Client: My target is a nucleotidyltransferase family protein from Candidatus Manganitrophus noduliformans.

Target sequence: MGFQERGSRGAFPVLDLYAELVQIIEALSKQKLPYALVGGIAVSLYTRPRATEDIDLLVREEDWSAIRSAMERLGYTVEANPMLLAQGRLLIRRLTKLSGEDFLVLDFLIPQTDEIASVLENRTRLSWQGRDLWIAAVQDLKRLKALRGSLQDKADIEALEGGGEG

Starting antibody Fv: VH: EVQLLESGGGLVQPGGSLRLSCAVSGITLSDYAMNWVRQAPGKGLEWIGIIVDEINTDYATWAKGRFTISRDNSKNTVYLQMNSLRAEDTAVYYCARDLYPESFDKILDLWGQGTLVTVSS VL: DIQMTQSPSSVSASVGDRVTITCQSSPSAFIDKLSWYQQKPGKAPKLLIYETSSLQSGVPSRFSGSGSGTDFTLTISSLQPEDFATYYCGGVPLDDNSLTFGGGTKVEIK

Predicted starting complex, target first:
Amino acid sequence: MGFQERGSRGAFPVLDLYAELVQIIEALSKQKLPYALVGGIAVSLYTRPRATEDIDLLVREEDWSAIRSAMERLGYTVEANPMLLAQGRLLIRRLTKLSGEDFLVLDFLIPQTDEIASVLENRTRLSWQGRDLWIAAVQDLKRLKALRGSLQDKADIEALEGGGEG
Amino acid sequence: EVQLLESGGGLVQPGGSLRLSCAVSGITLSDYAMNWVRQAPGKGLEWIGIIVDEINTDYATWAKGRFTISRDNSKNTVYLQMNSLRAEDTAVYYCARDLYPESFDKILDLWGQGTLVTVSS
Amino acid sequence: DIQMTQSPSSVSASVGDRVTITCQSSPSAFIDKLSWYQQKPGKAPKLLIYETSSLQSGVPSRFSGSGSGTDFTLTISSLQPEDFATYYCGGVPLDDNSLTFGGGTKVEIK
């Protein structure tokens, strides 16, 4: 397709965060693979836009093989070793798509407990760019960010509270 | 004031064992991931491993099986157990705080003073 | 295994000089967020730059970081006497969980 230059990199397409998100959620929906959007994009959709460069999706462990295959077909072929967080309650699997010197990180949050898996059950539907987008509920977003607790996560929690969503 | 203080270094014979401690003050250890890094005399920095919480650790390939990281949150202290020590393990050993508690990126924003381990016959 | 190659291994420079240090990971071992550390003799390393280009608190604006993918640069725009030190890059490749440091660049007085 067409491309946007990122520096003087030439013929490789620049990766567009929201164009990639569209392709990802369409691929997951086509195969009936449930997901919930979390992380910075989800915060931006509930509050005001802020810079974010990663896509974060919560999914089921049982679906991982199918999800990995679907993402590979979209060019997400660089896979980091998984990381366990929150006392083993949350598994992170990272895939990355490369285009020349550009890249986009896609993090899959895989609950290891029913408590965290409930984020998927509580997800809400948002009409976005003419399609359904499944997004984590505000309280679940706050809960997930509290597990990590970074400075950005704390700022995101405050933004979600200040917006009056409760 | 946040401070990290390593201790337990010293002279040890090859094949021996040593446990290093990193006393943490000014923060609650359980809120942070902690790293160990070493530096042989006149050499560069070499990452050993990370402890993310009470049970989740990861290590450099060369350290697996010989080095174990643990922590005692009630004492606000991180430990490095080193076994089967060799001459090439001679180094200054640092503990370092990860900027982000669960970051893949391992950004080390605060370092201790280091403790010297000398492995010599 | 993944290597981080710093260039040059040492540089001899005068106060006021512009100094450029590069850090390159193994091919196909892309790094999202690279850090730079400064170490003076007998001291622990100190974080200068995180997330490739962000200055740590208290670091002078003459330090800057740039790059992406496998190629990264630390620049000191006008070298000061206190900048004579050894500099290390460090990062985690996107396909790994292990922190790897570059071999270091010693900045010496000419």

What is the site like?

Consultant: It centres on strands bearing the hydrophobic target residues M83, L85, I92, L98 and F103. Charges lie among and around them, including target E53, D54, R94 and R148. All structures and changes in binding here are computed predictions, not laboratory measurements. Numbering is sequential along each chain, and binder residues carry VH or VL.

Client: The first step combines VH E102Q in CDR-H3 with VL F30Y, I31S and D32E in CDR-L1. How does it fare?

Consultant: It ranks worse, so the start remains our reference, the best design so far. VH Q102 lacks the charge that lets glutamate form a salt bridge with target R148, while VL E32 keeps an acid where the original sits near target D54. Either might hurt, but the variant cannot be placed reliably, and no single change can be blamed.

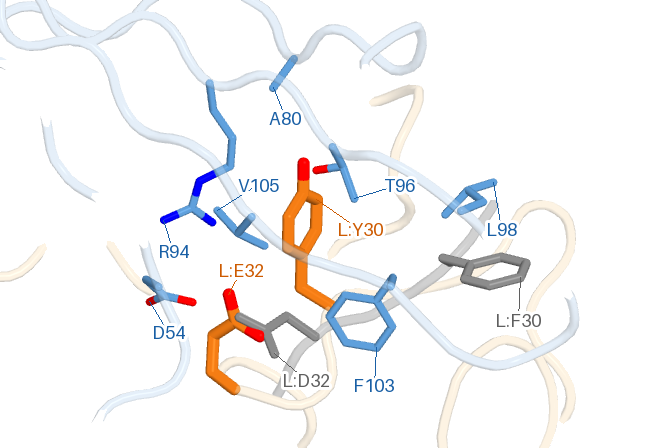
VL F30Y and D32E, overlaid on the earlier pose near target D54, L98 and F103, with old side chains gray, new ones orange and target residues blue. Throughout, dashed lines are the polar contacts of just the one model drawn; a bond that most other predictions lack is treated as absent in the text.

Client: What about VL D32R alone?

Consultant: That ranks better and becomes the reference. Arginine still lies against target F103, and it forms a salt bridge with target D54 where two acids were previously close. Turning repulsion into attraction probably outweighs its nearness to the positive target R94.

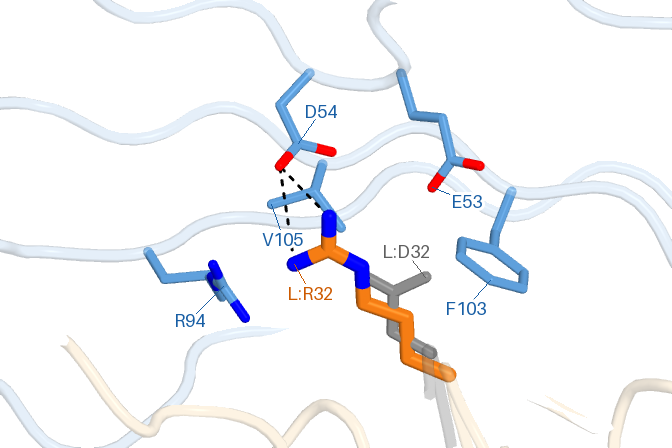
VL D32R with target E53, D54, R94 and F103.

Client: And VL D95L, in CDR-L3?

Consultant: It ranks far worse and is dropped. The aspartate only grazes target V78, E79 and A80, and the leucine variant has no dependable pose, so contacts do not explain the fall. This loop position may prefer a small polar side chain.

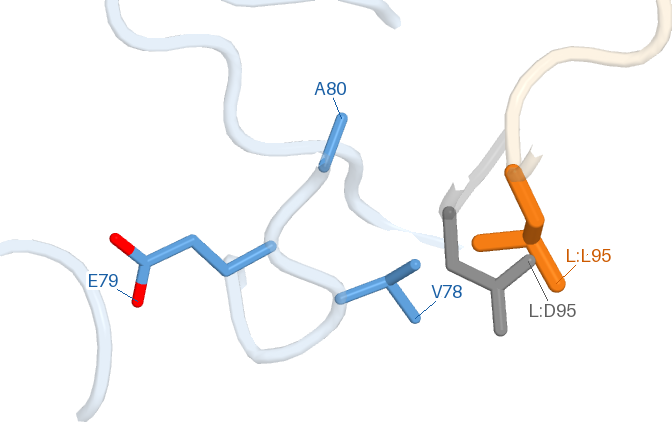
VL D95L beside target V78, E79 and A80.

Client: Suppose VH D31W in CDR-H1 and VH D53N in CDR-H2 come with VL F30Q and D95H.

Consultant: The set ranks far worse than the reference. Beforehand, VH D53 hydrogen-bonds to the backbone of target Q87, and VL F30 rests against target L98, E101 and F103. VL D95 is peripheral, and VH D31 has no lasting contact. Losing the ring at VL 30 could matter, but the new arrangement is uncertain and the effects cannot be separated.

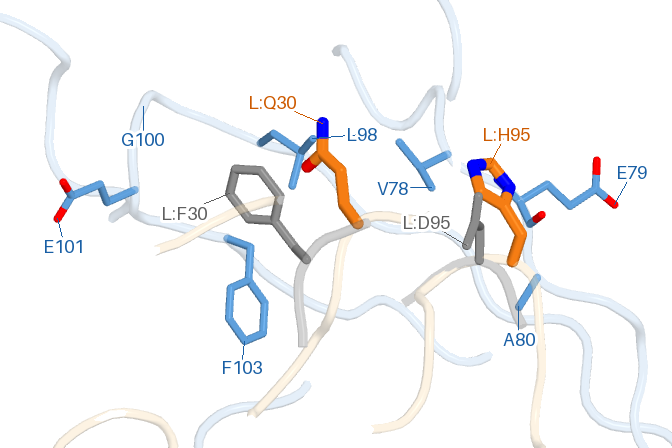
VL F30Q and D95H with target V78, A80, L98 and F103.

Client: How does VH F104R in CDR-H3 do alongside VL F30L, R32H and D95N?

Consultant: It ranks worse, and none of it is kept. VH F104 sits against target M83, I92 and R94. Arginine there adds hydrogen bonds to the backbone of target N81 and I92, but brings a positive charge beside target R94. VL L30 retains only target L98. VL H32 trades the salt bridge to target D54 for a hydrogen bond to target R94, while VL N95 stays marginal. The new bonds apparently cannot offset the lost packing and poorer charge matching.

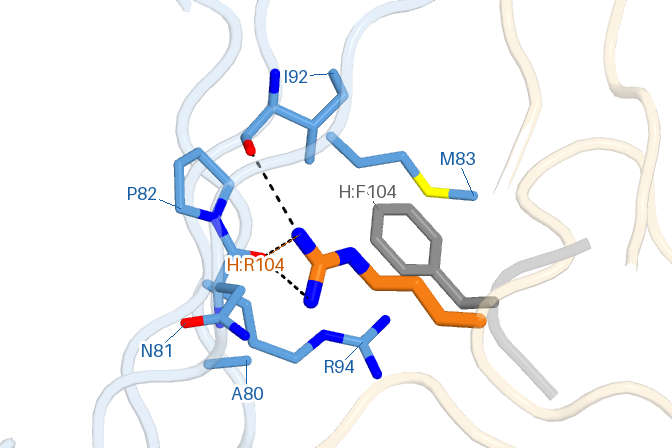
VH F104R among target N81, M83, I92 and R94.

Client: What does VL F30Y do by itself?

Consultant: The ranking is about the same, so phenylalanine stays. Tyrosine keeps target L98 and E101, loses the packing against target F103 and gains a hydrogen bond to the backbone of target G100. That looks like an even exchange.

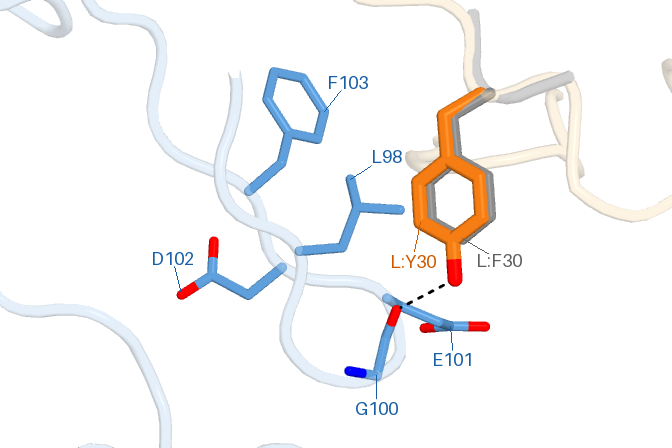
VL F30Y near target L98, G100, E101 and F103.

Client: And VH F104A?

Consultant: Alanine ranks far worse and is discarded. A methyl group cannot fill the space the ring occupies against target M83, I92 and R94. No trustworthy pose emerges, but as this is a lone change, it suggests that the ring anchors the interface.

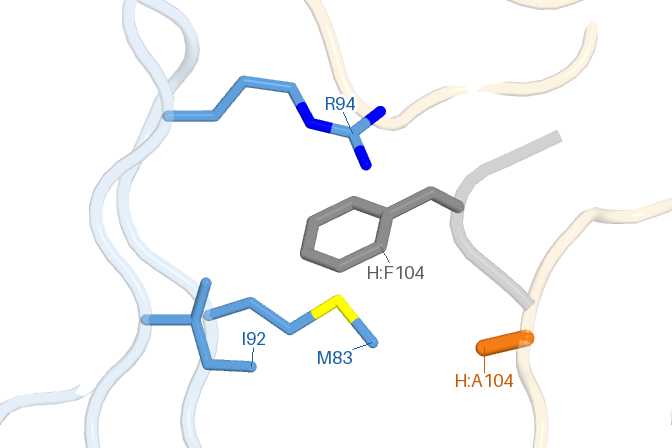
VH F104A, overlaid on the earlier pose, with target M83, I92 and R94.

Client: What happens next door, with VH S103F?

Consultant: This step ranks worse, so serine remains. It only brushes target M83, and where the phenylalanine would settle is unclear. A bulky ring might crowd the loop, though the contacts do not establish that.

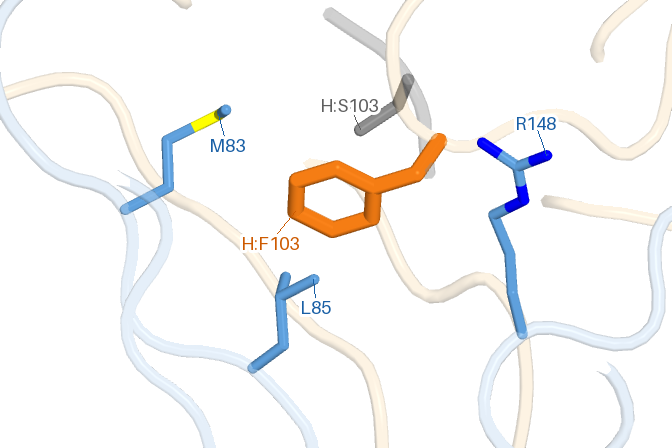
VH S103F with target M83, L85 and R148.

Client: How about VL F30A?

Consultant: The design ranks far worse, leaving the reference as it is. The ring that covers target L98, E101 and F103 is gone, and the complex is no longer predicted with confidence. Since tyrosine is tolerated, this patch probably needs a broad, flat side chain.

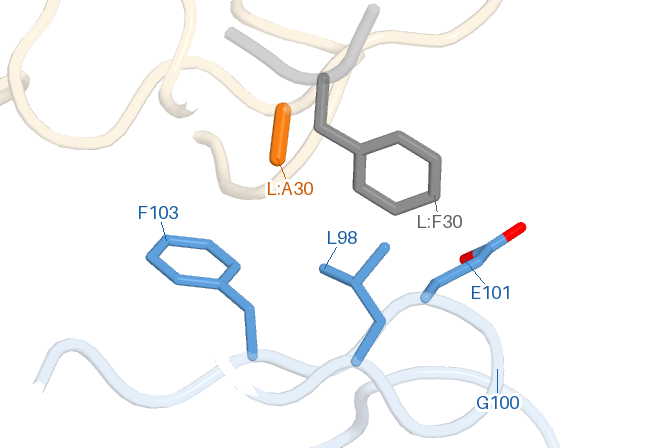
VL F30A beside target L98, E101 and F103.

Client: The next step joins VH T57A in CDR-H2 and VH E102W with VL F30H and D95S. What comes of it?

Consultant: Together they rank better, and all four enter the reference. VH W102 gives up the salt bridge with target R148 but still lies against that residue and also reaches target L85. An indole can suit both a leucine and an arginine's flat charged group. VL H30, like tyrosine, contacts target L98 and E101 and hydrogen-bonds to the backbone of target G100. VL S95 remains at the fringe, and VH 57 has no stable contact before or after.

Elsewhere, the VL T70 backbone gains a hydrogen bond to target E101, although the acidic VL D71 now approaches that glutamate too. The gain belongs to the group, since no change is isolated.

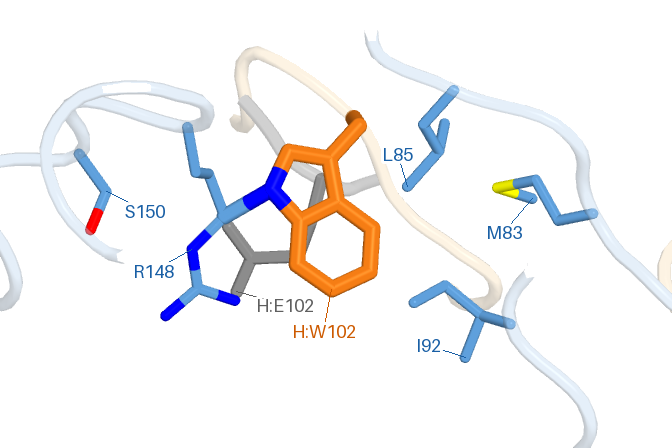
VH E102W with target L85, I92 and R148.

Client: Now take VH E54T in CDR-H2 and VH P101N in CDR-H3, plus VL I31R and D96H in CDR-L1 and CDR-L3.

Consultant: That combination ranks far worse and is not carried forward. In the reference, VH E54 hydrogen-bonds to target Q87 and VH P101 nestles against target R148 and S150, while the two VL residues make only glancing contact. Replacing proline may loosen CDR-H3, but without a reliable pose that is just one candidate.

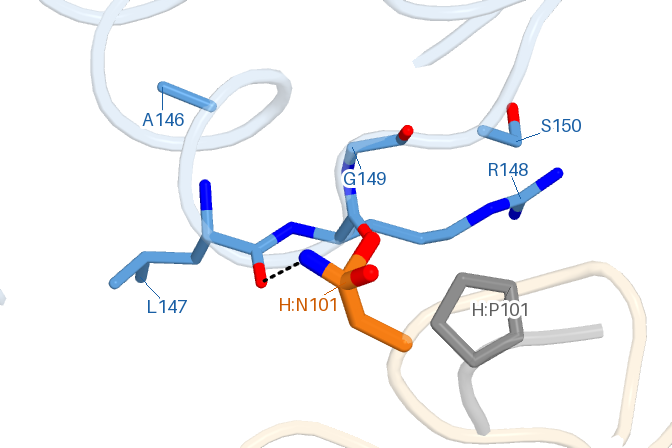
VH P101N near target R148, G149 and S150.

Client: What about VH F104Y?

Consultant: It ranks about level with the reference, which keeps phenylalanine. Tyrosine preserves the packing with target M83, I92 and R94, and meets target D107 instead of A80. The ring seems to be what counts, with the hydroxyl adding little.

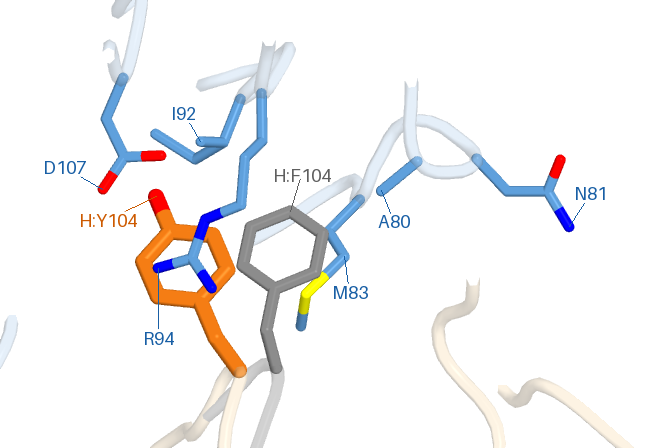
VH F104Y among target M83, I92, R94 and D107.

Client: And VH V52Y, in CDR-H2?

Consultant: This one ranks better and is adopted. Valine contacts target L85, whereas tyrosine spans both target M83 and L85. Covering more of that hydrophobic strand is the likely benefit, even though VL N97 loses its hydrogen bond to the backbone of target N81.

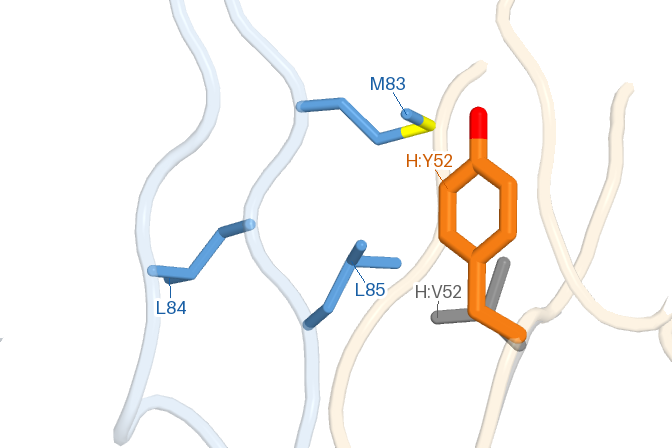
VH V52Y beside target M83, L84 and L85.

Client: How do VH D53N and P101V fare with VL S28I in CDR-L1 and VL L94Y in CDR-L3?

Consultant: They rank far worse, so the reference holds. There, VH D53 hydrogen-bonds to the backbone of target A86 and Q87, VH P101 meets target R148 and S150, and VL L94 lies on target T96 and F103. VL S28 just skims target L98. Disturbing several footholds at once may be too much, but the variant's placement is too uncertain to say which matters.

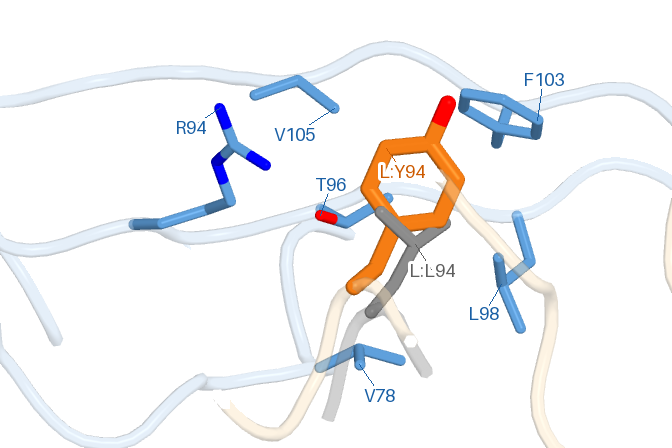
VL L94Y, overlaid on the earlier pose, with target T96, L98 and F103.

Client: Which design is best overall?

Consultant: The one carrying VH V52Y, T57A and E102W with VL F30H, D32R and D95S. It ranks far better than the start, and its interface is predicted with confidence.

Final sequence: VH: EVQLLESGGGLVQPGGSLRLSCAVSGITLSDYAMNWVRQAPGKGLEWIGIIYDEINADYATWAKGRFTISRDNSKNTVYLQMNSLRAEDTAVYYCARDLYPWSFDKILDLWGQGTLVTVSS VL: DIQMTQSPSSVSASVGDRVTITCQSSPSAHIRKLSWYQQKPGKAPKLLIYETSSLQSGVPSRFSGSGSGTDFTLTISSLQPEDFATYYCGGVPLSDNSLTFGGGTKVEIK

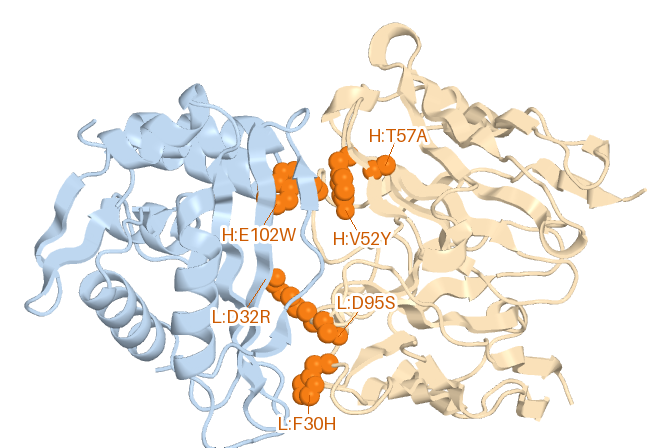
The whole final complex, with the target pale blue, the binder pale orange and side chains that differ from the start as orange spheres.

Client: So what does this target want from a binder?

Consultant: The predictions favor aromatic side chains over target M83, L85 and I92: tyrosine at VH 52, phenylalanine or tyrosine at VH 104, and tryptophan at VH 102, though the last is supported only within a group. They also favor a ring at VL 30 against target L98, and arginine at VL 32, which pairs with both target E53 and D54 in the final model.

VH D53, VH P101 and VL L94 supply further contacts that seem worth preserving, although none is changed alone. The things to avoid are alanine at VH 104 or VL 30, an acid at VL 32, phenylalanine at VH 103 and leucine at VL 95, where a small polar residue looks safer.